The target is ParE, a plasmid stabilization system protein from Flavobacterium.

Target sequence: MRKLVLTTLARENLKDVFEFIEAEFGVNSRVKFANKVSKSLNLIVKNPELFPKSELNIRIHKCVITKQSTLYYTYTIKEIKVLSVFDTRQNPSKIKKFI

Starting nanobody, numbered sequentially along the chain: QVQLVESGGGLVQAGGSLRLSCAVSGRTSSDDGYGWFRQAPGKEREFVATISSFAGIILYADSVKGRFTISRDTAKNMVFLQMNSLKIEDTALYYCAVSRVEFELGMNSAEDFDYWGQGTQVTVSS

The predicted pose of the binder on its target:
């Protein structure tokens, strides 16, 4: 089983998205989003080739979590590294630090 | 410092269920990760399930997915593992663990967990 690692950026991205969703749509929506993230990560760990490669960088895969949120990752034989999470509803200045 | 005390292990027939509990005490953080790991005799400690504090993100080992459920009671500072449809292969010493989140910390590797309980034995008989 490959080790799953979240970069500091990815963790900050997720934290920001969770805080945004909870503030705008409530705790139930945040919990529902967390479940979708968990499902996506479990699928990636099982088969990292499951999701398509990014158009910008063929070494990076993208996993659409919701219509608004996408998770970017790379992998090796030993690990899966979640690089960032992008949500279209966030402040544009925050998304400028996307990868 | 964090202290972890597991309970709920025991002897159960194959196909049965058990619920493990882990009481977490001491200083905790919204960035902590919690996990269950297990070790069978003569084998290395292996990942079972993890749940993060900040978002409730959950990972399962393939061998337990669909049968085991990790959960938290944040108010009581408890972590649980509901184990259903138990198999003989699930026989092991089960550990609760806490990961202090650092940069690039993994969620499914024992090496990234800083505090461990003493373990609770689960024995599945045929």
């Amino acid at each position: 089983m490959r080790k799953l690692v979240l970069t500091t950026l990815a963790r900050e991205n997720l934290k920001d998205v969770f805080e945004f969703i909870e503030a705008e749509f409530g705790v139930n929506s945040r919990v529902k989003f967390a479940n979708k993230v968990s499902k996506s990560l479990n699928l990636i760990v099982k088969n990292p080739e499951l999701f398509p490669k990014s158009e910008l960088n063929i070494r990076i895969h993208k996993c659409v979590i919701t219509k608004q949120s996408t998770l970017y990752y790379t992998y090796t034989i030993k690990e899966i590294k979640v690089l960032s999470v992008f949500d279209t509803r966030q402040n544009p200045s925050k998304i400028k630090k996307f990868i | 410092q964090v202290q972890l005390v597991e309970s709920g292990g025991g002897l159960v027939q194959a196909g049965g269920s058990l619920r493990l509990s882990c009481a977490v005490s001491g200083r905790t953080s919204s960035d902590d990760g919690y996990g269950w790991f297990r070790q069978a005799p003569g084998k290395e400690r292996e990942f079972v399930a993890t749940i993060s504090s900040f978002a409730g993100i959950i990972l399962y080992a393939d061998s337990v997915k669909g049968r085991f459920t990790i959960s938290r009671d944040t108010a009581k500072n408890m972590v649980f593992l509901q184990m259903n449809s138990l198999k003989i292969e699930d026989t092991a010493l089960y550990y609760c663990a806490v990961s202090r989140v650092e940069f690039e910390l993994g969620m499914n590797s024992a090496e990234d967990f800083d505090y461990w309980g003493q373990g609770t034995q689960v024995t599945v008989s045929s």

All structures and binding outcomes here are computational estimates, and none has been measured.

The first candidate changes Ser109 to Asp in the binder's CDR3 and comes out far behind in the prediction. The serine rests against the target's Lys3, so a carboxylate might seem a natural partner. The variant cannot be placed reliably, however, and leaves no contacts to explain why. Ser109 stays.

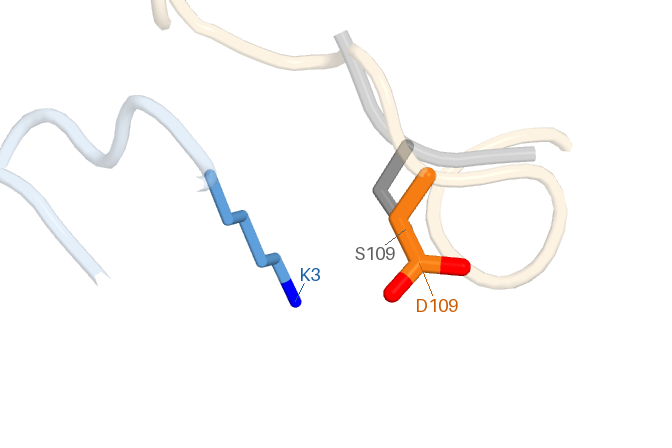
Ser109 to Asp, overlaid on the earlier pose, with the old side chain gray, the new one orange and target Lys3 blue. Here and below, any dashes link polar atoms that lie close in one sampled model; the text counts only contacts that most of the models share.

Leu59 to Pro, in CDR2, also falls far behind the starting design. The leucine lies against target Leu4, Leu41 and Asn42, whereas the proline variant finds no convincing pose. Proline probably both shortens this hydrophobic contact and strains the backbone, which hydrogen-bonds to the target on either side.

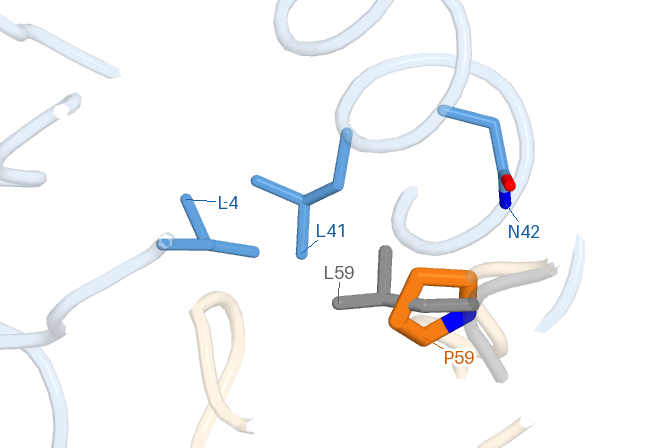
Leu59 to Pro on the earlier pose, beside target Leu4, Leu41 and Asn42.

Changing Gly106 to Tyr in CDR3 puts the candidate far behind in the prediction. The glycine only grazes target Lys3, Leu4 and Val5, and with tyrosine no dependable complex emerges. There may be too little room for a ring so close to the target's strand.

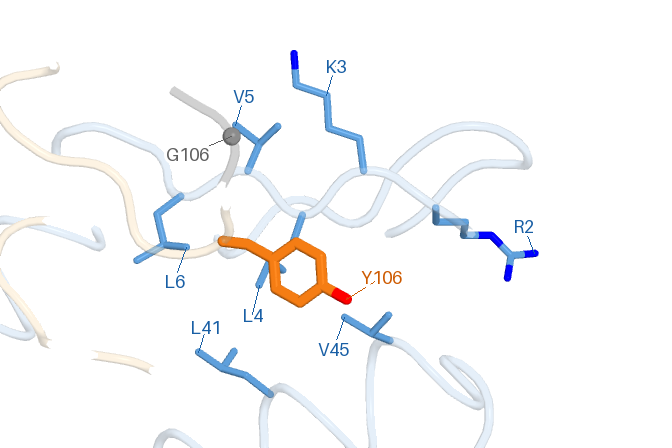
Gly106 to Tyr on the earlier pose, with target Arg2 through Leu6, Leu41 and Val45.

Asn108 to His, also in CDR3, comes out behind. The asparagine hydrogen-bonds to the backbone of target Arg2 and Leu4 and leans on Lys3. With histidine the nanobody docks differently, and the ring meets target Val27 and Val31 instead, suggesting that the amide helps hold the loop in register.

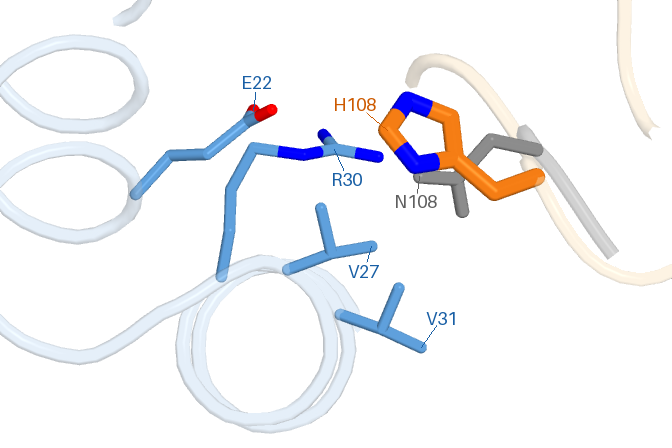
Asn108 to His, with the old binder overlaid on the new pose, near target Glu22, Val27, Arg30 and Val31.

Gly106 to Ala comes out ahead in the prediction and becomes the working design. Where glycine only skims the strand, alanine settles against target Lys3. In CDR2, Phe54 and Ile57 also gain contact with target Leu14, and Leu59 with target Val45. A methyl group seems to fill a space too small for tyrosine, and may also stiffen the loop.

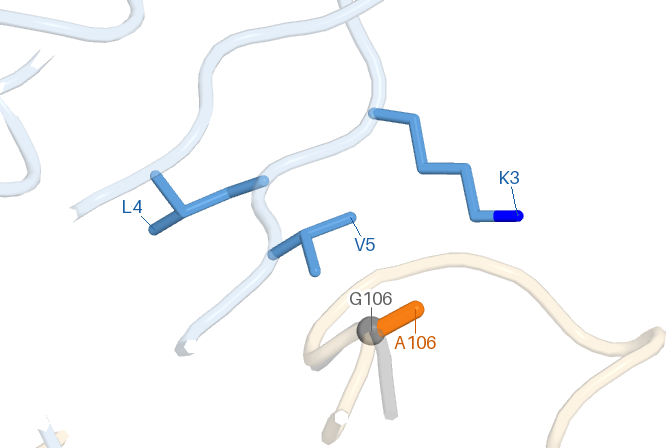
Gly106 to Ala beside target Lys3, Leu4 and Val5.

With Asp112 to Leu in CDR3, the candidate drops behind the working design. The aspartate forms a salt bridge with target Lys3, while leucine makes no lasting contact. Losing the charge pair is the likely cost, though the binder also gives up contacts at target Arg11, Leu14 and Val45.

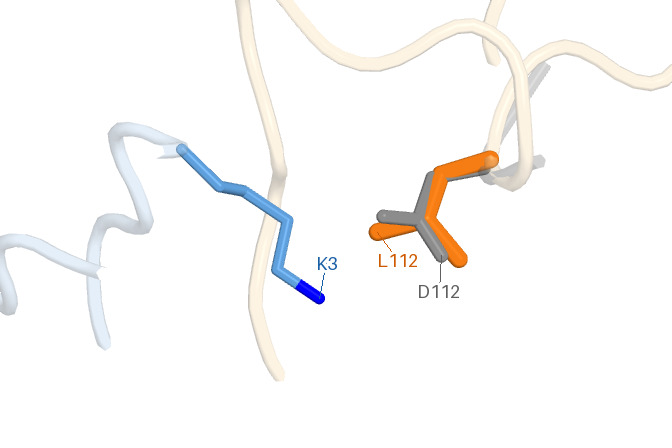
Asp112 to Leu, shown with target Lys3.

Leu59 to Gly lands far behind in the prediction. It removes the side chain that covers target Leu4, Asn42 and Val45, and no trustworthy pose remains. Since flexible glycine and rigid proline fare alike, the missing hydrophobic bulk is a plausible common cause.

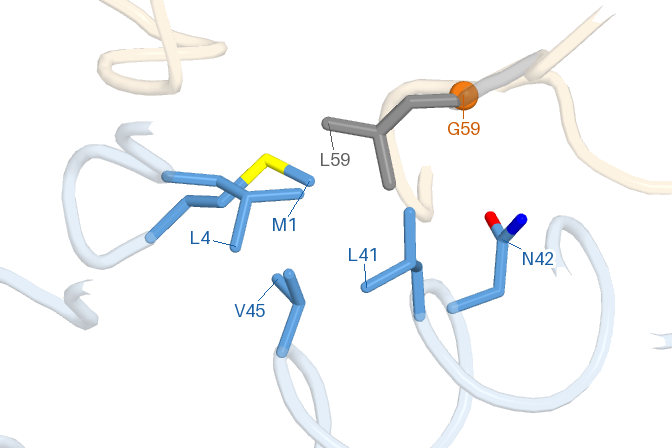
Leu59 to Gly on the earlier pose, among target Met1, Leu4, Leu41, Asn42 and Val45.

Ile58 to Thr, in CDR2, moves ahead and is carried forward alongside Ala106. Both residues make backbone hydrogen bonds to Ser38 and Asn42 on a target helix, but threonine adds a side-chain bond to Ser38. A small polar residue appears to suit this polar patch, even though the binder's Ile57 loses touch with target Leu14.

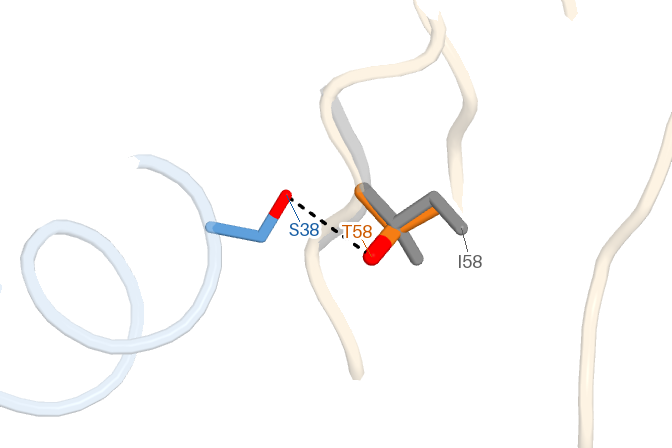
Ile58 to Thr beside target Ser38.

The prediction places Asn108 to Pro far behind. Proline has no side-chain amide to offer the backbone of target Arg2 and Leu4, and it may bend the loop as well. The variant has no reliable pose from which to tell these effects apart.

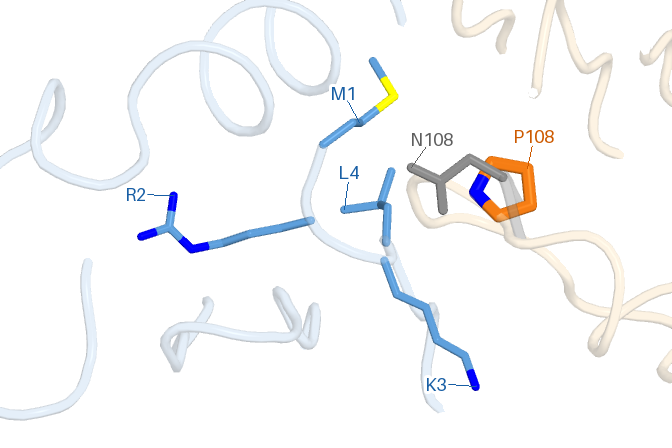
Asn108 to Pro on the earlier pose, with target Met1 through Leu4.

Ser52 to Leu, in CDR2, comes out ahead and joins the working design. The serine has no consistent partner, and leucine only brushes target Leu6, so direct contact explains little. Elsewhere, binder Asp31 trades its salt bridge with target Arg11 for a backbone hydrogen bond, and binder Val101 and Phe54 gain backbone bonds to target Arg11 and Arg30, respectively. The salt bridge from Asp112 to target Lys3 disappears. The larger side chain may act indirectly, by shifting how the loops sit.

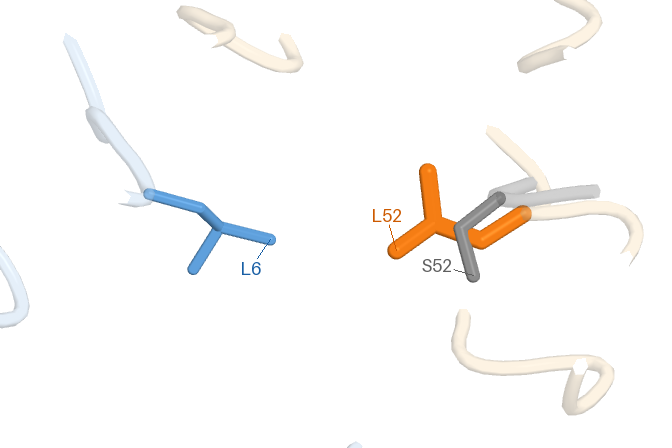
Ser52 to Leu near target Leu6.

Thr58 to Ala comes out about level in the prediction, so threonine stays. Alanine keeps the backbone bonds to target Ser38 and Asn42 and loses only the side-chain bond. That changes how we should read the earlier gain: shedding isoleucine's bulk may matter more than adding a hydroxyl.

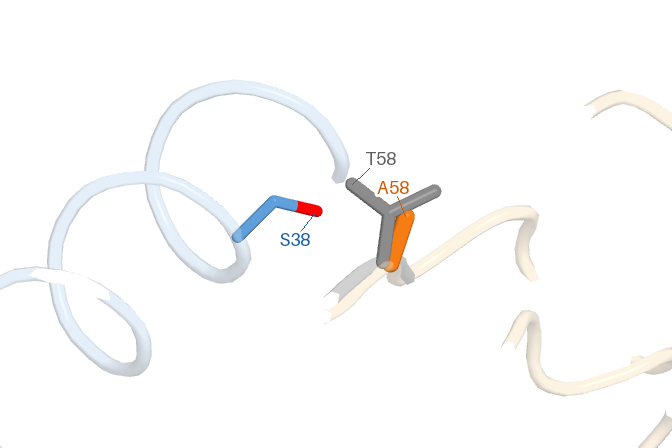
Thr58 to Ala beside target Ser38.

Asn108 to Met leaves the candidate far behind. Methionine reaches target Val45 but makes neither of asparagine's bonds to the strand. Although Asp112 regains its salt bridge, binder Phe47 comes away from target Met1 and Phe54 from target Phe18. A hydrophobic contact seems a poor exchange for well-aligned hydrogen bonds.

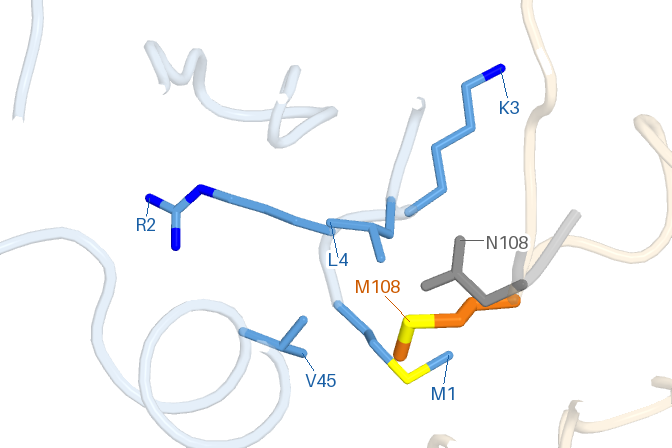
Asn108 to Met, with target Met1 through Leu4 and Val45.

Ala55 to Tyr, in CDR2, runs roughly even with the working design and is not kept. Alanine touches target Phe18, and tyrosine adds contact with Lys15 and a hydrogen bond to the Arg11 backbone. Meanwhile binder Phe54 loses target Leu14 and Phe18, and binder Asp31 loses its salt bridge with Lys15. The ring apparently gains its contacts at the expense of other residues.

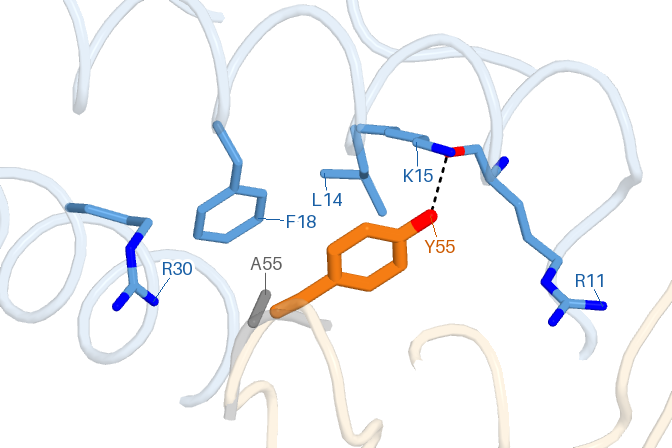
Ala55 to Tyr among target Arg11, Leu14, Lys15, Phe18 and Arg30.

Leu59 to Tyr comes out behind in the prediction. Tyrosine retains leucine's contacts with target Leu4 and Asn42 and extends to Val45, while CDR3 gains some packing along the strand. But binder Phe47, Phe54 and Val101 lose their respective contacts with target Met1, Phe18 and Arg11. The larger ring may nudge the rest of the interface out of place.

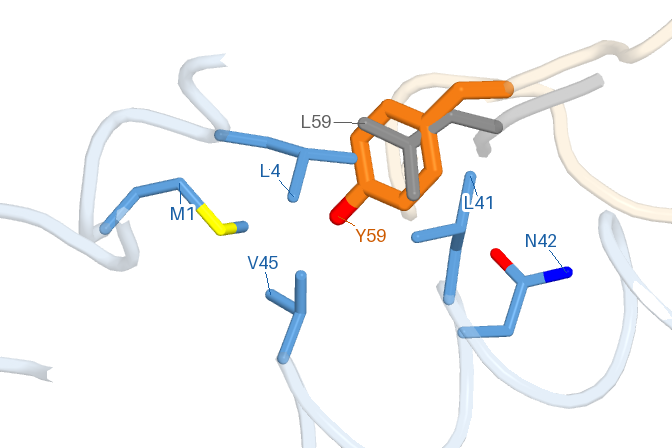
Leu59 to Tyr among target Met1, Leu4, Leu41, Asn42 and Val45.

For Val101 to Glu, in CDR3, the prediction is essentially a tie, and valine remains. Valine's backbone hydrogen bond to target Arg11 gives way to a glancing contact. Despite the opposite charges, no salt bridge appears.

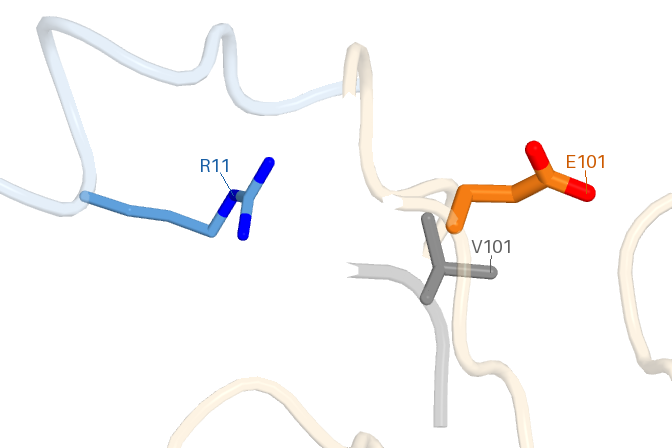
Val101 to Glu near target Arg11.

Asn108 to Gln falls far behind. Glutamine still bonds to the backbone of target Arg2 and touches Lys3, but it misses the bond to Leu4 and reaches Val45. Binder contacts with target Met1 and Arg11 are lost too. The amide is the same and only a methylene farther out, so exact reach appears to matter.

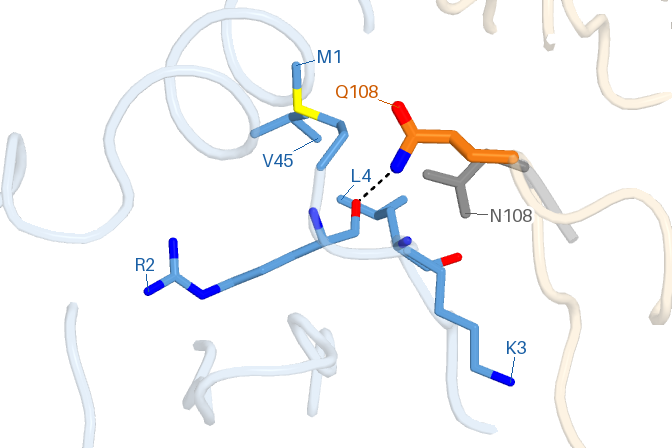
Asn108 to Gln, with target Met1 through Leu4 and Val45.

Val101 to Ile comes out neither ahead nor behind and is not adopted. Like glutamate, isoleucine merely grazes target Arg11 in place of the backbone bond, and here binder Leu105 also loses contact with that arginine. Neither interaction seems decisive.

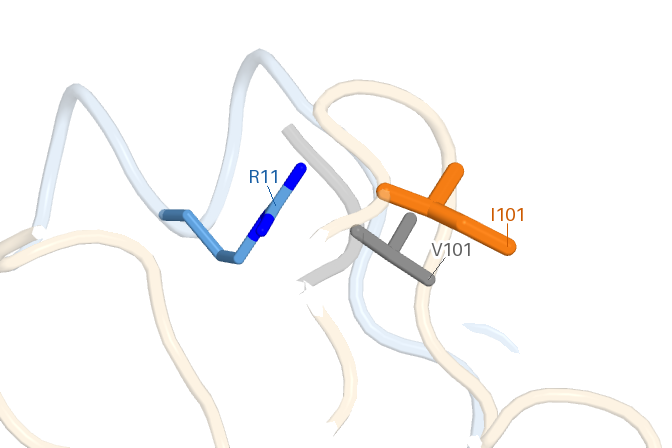
Val101 to Ile near target Arg11.

The best design combines Gly106 to Ala, Ile58 to Thr and Ser52 to Leu. It comes out far ahead of the start in the prediction, with a confidently modelled interface.

Final sequence: QVQLVESGGGLVQAGGSLRLSCAVSGRTSSDDGYGWFRQAPGKEREFVATILSFAGITLYADSVKGRFTISRDTAKNMVFLQMNSLKIEDTALYYCAVSRVEFELAMNSAEDFDYWGQGTQVTVSS

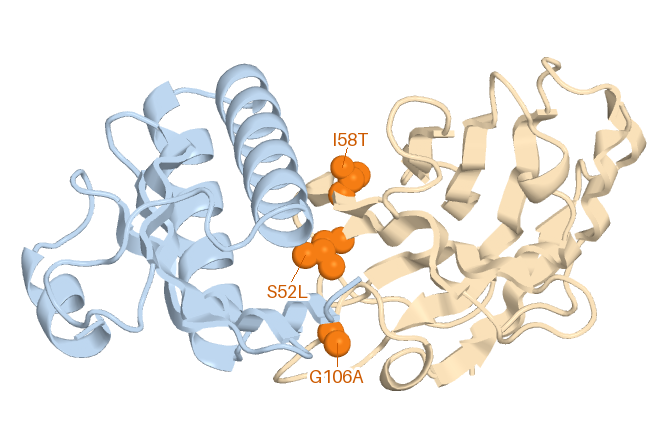
The final complex, with ParE pale blue, the nanobody pale orange and the substituted side chains Leu52, Thr58 and Ala106 as orange spheres.

The predictions favor a binder that pairs CDR3 with ParE's N-terminal strand and lays CDR2 against its helices. In CDR3, Leu105 and Met107 bond backbone to backbone with target Leu6 and Leu4, while Asn108 holds the backbone of target Arg2 and Leu4. Asparagine outperforms every replacement tried there, even glutamine. Near target Lys3, the preferred binder residues are alanine over glycine or tyrosine at 106, serine over aspartate at 109, and aspartate over leucine at 112, although Glu111 supplies the salt bridge in the final model.

In CDR2, Phe54, Ala55 and Ile57 cover the hydrophobic patch around target Phe18. The predictions favor a small residue such as threonine or alanine at binder position 58, a medium-sized aliphatic leucine at 59, and leucine over serine at 52. Positions 55 and 101 tolerate the substitutions tried without benefiting from them. For predicted binding, the changes to avoid are disturbing Asn108, putting a large ring at 106 or 59, and replacing Leu59 with glycine or proline.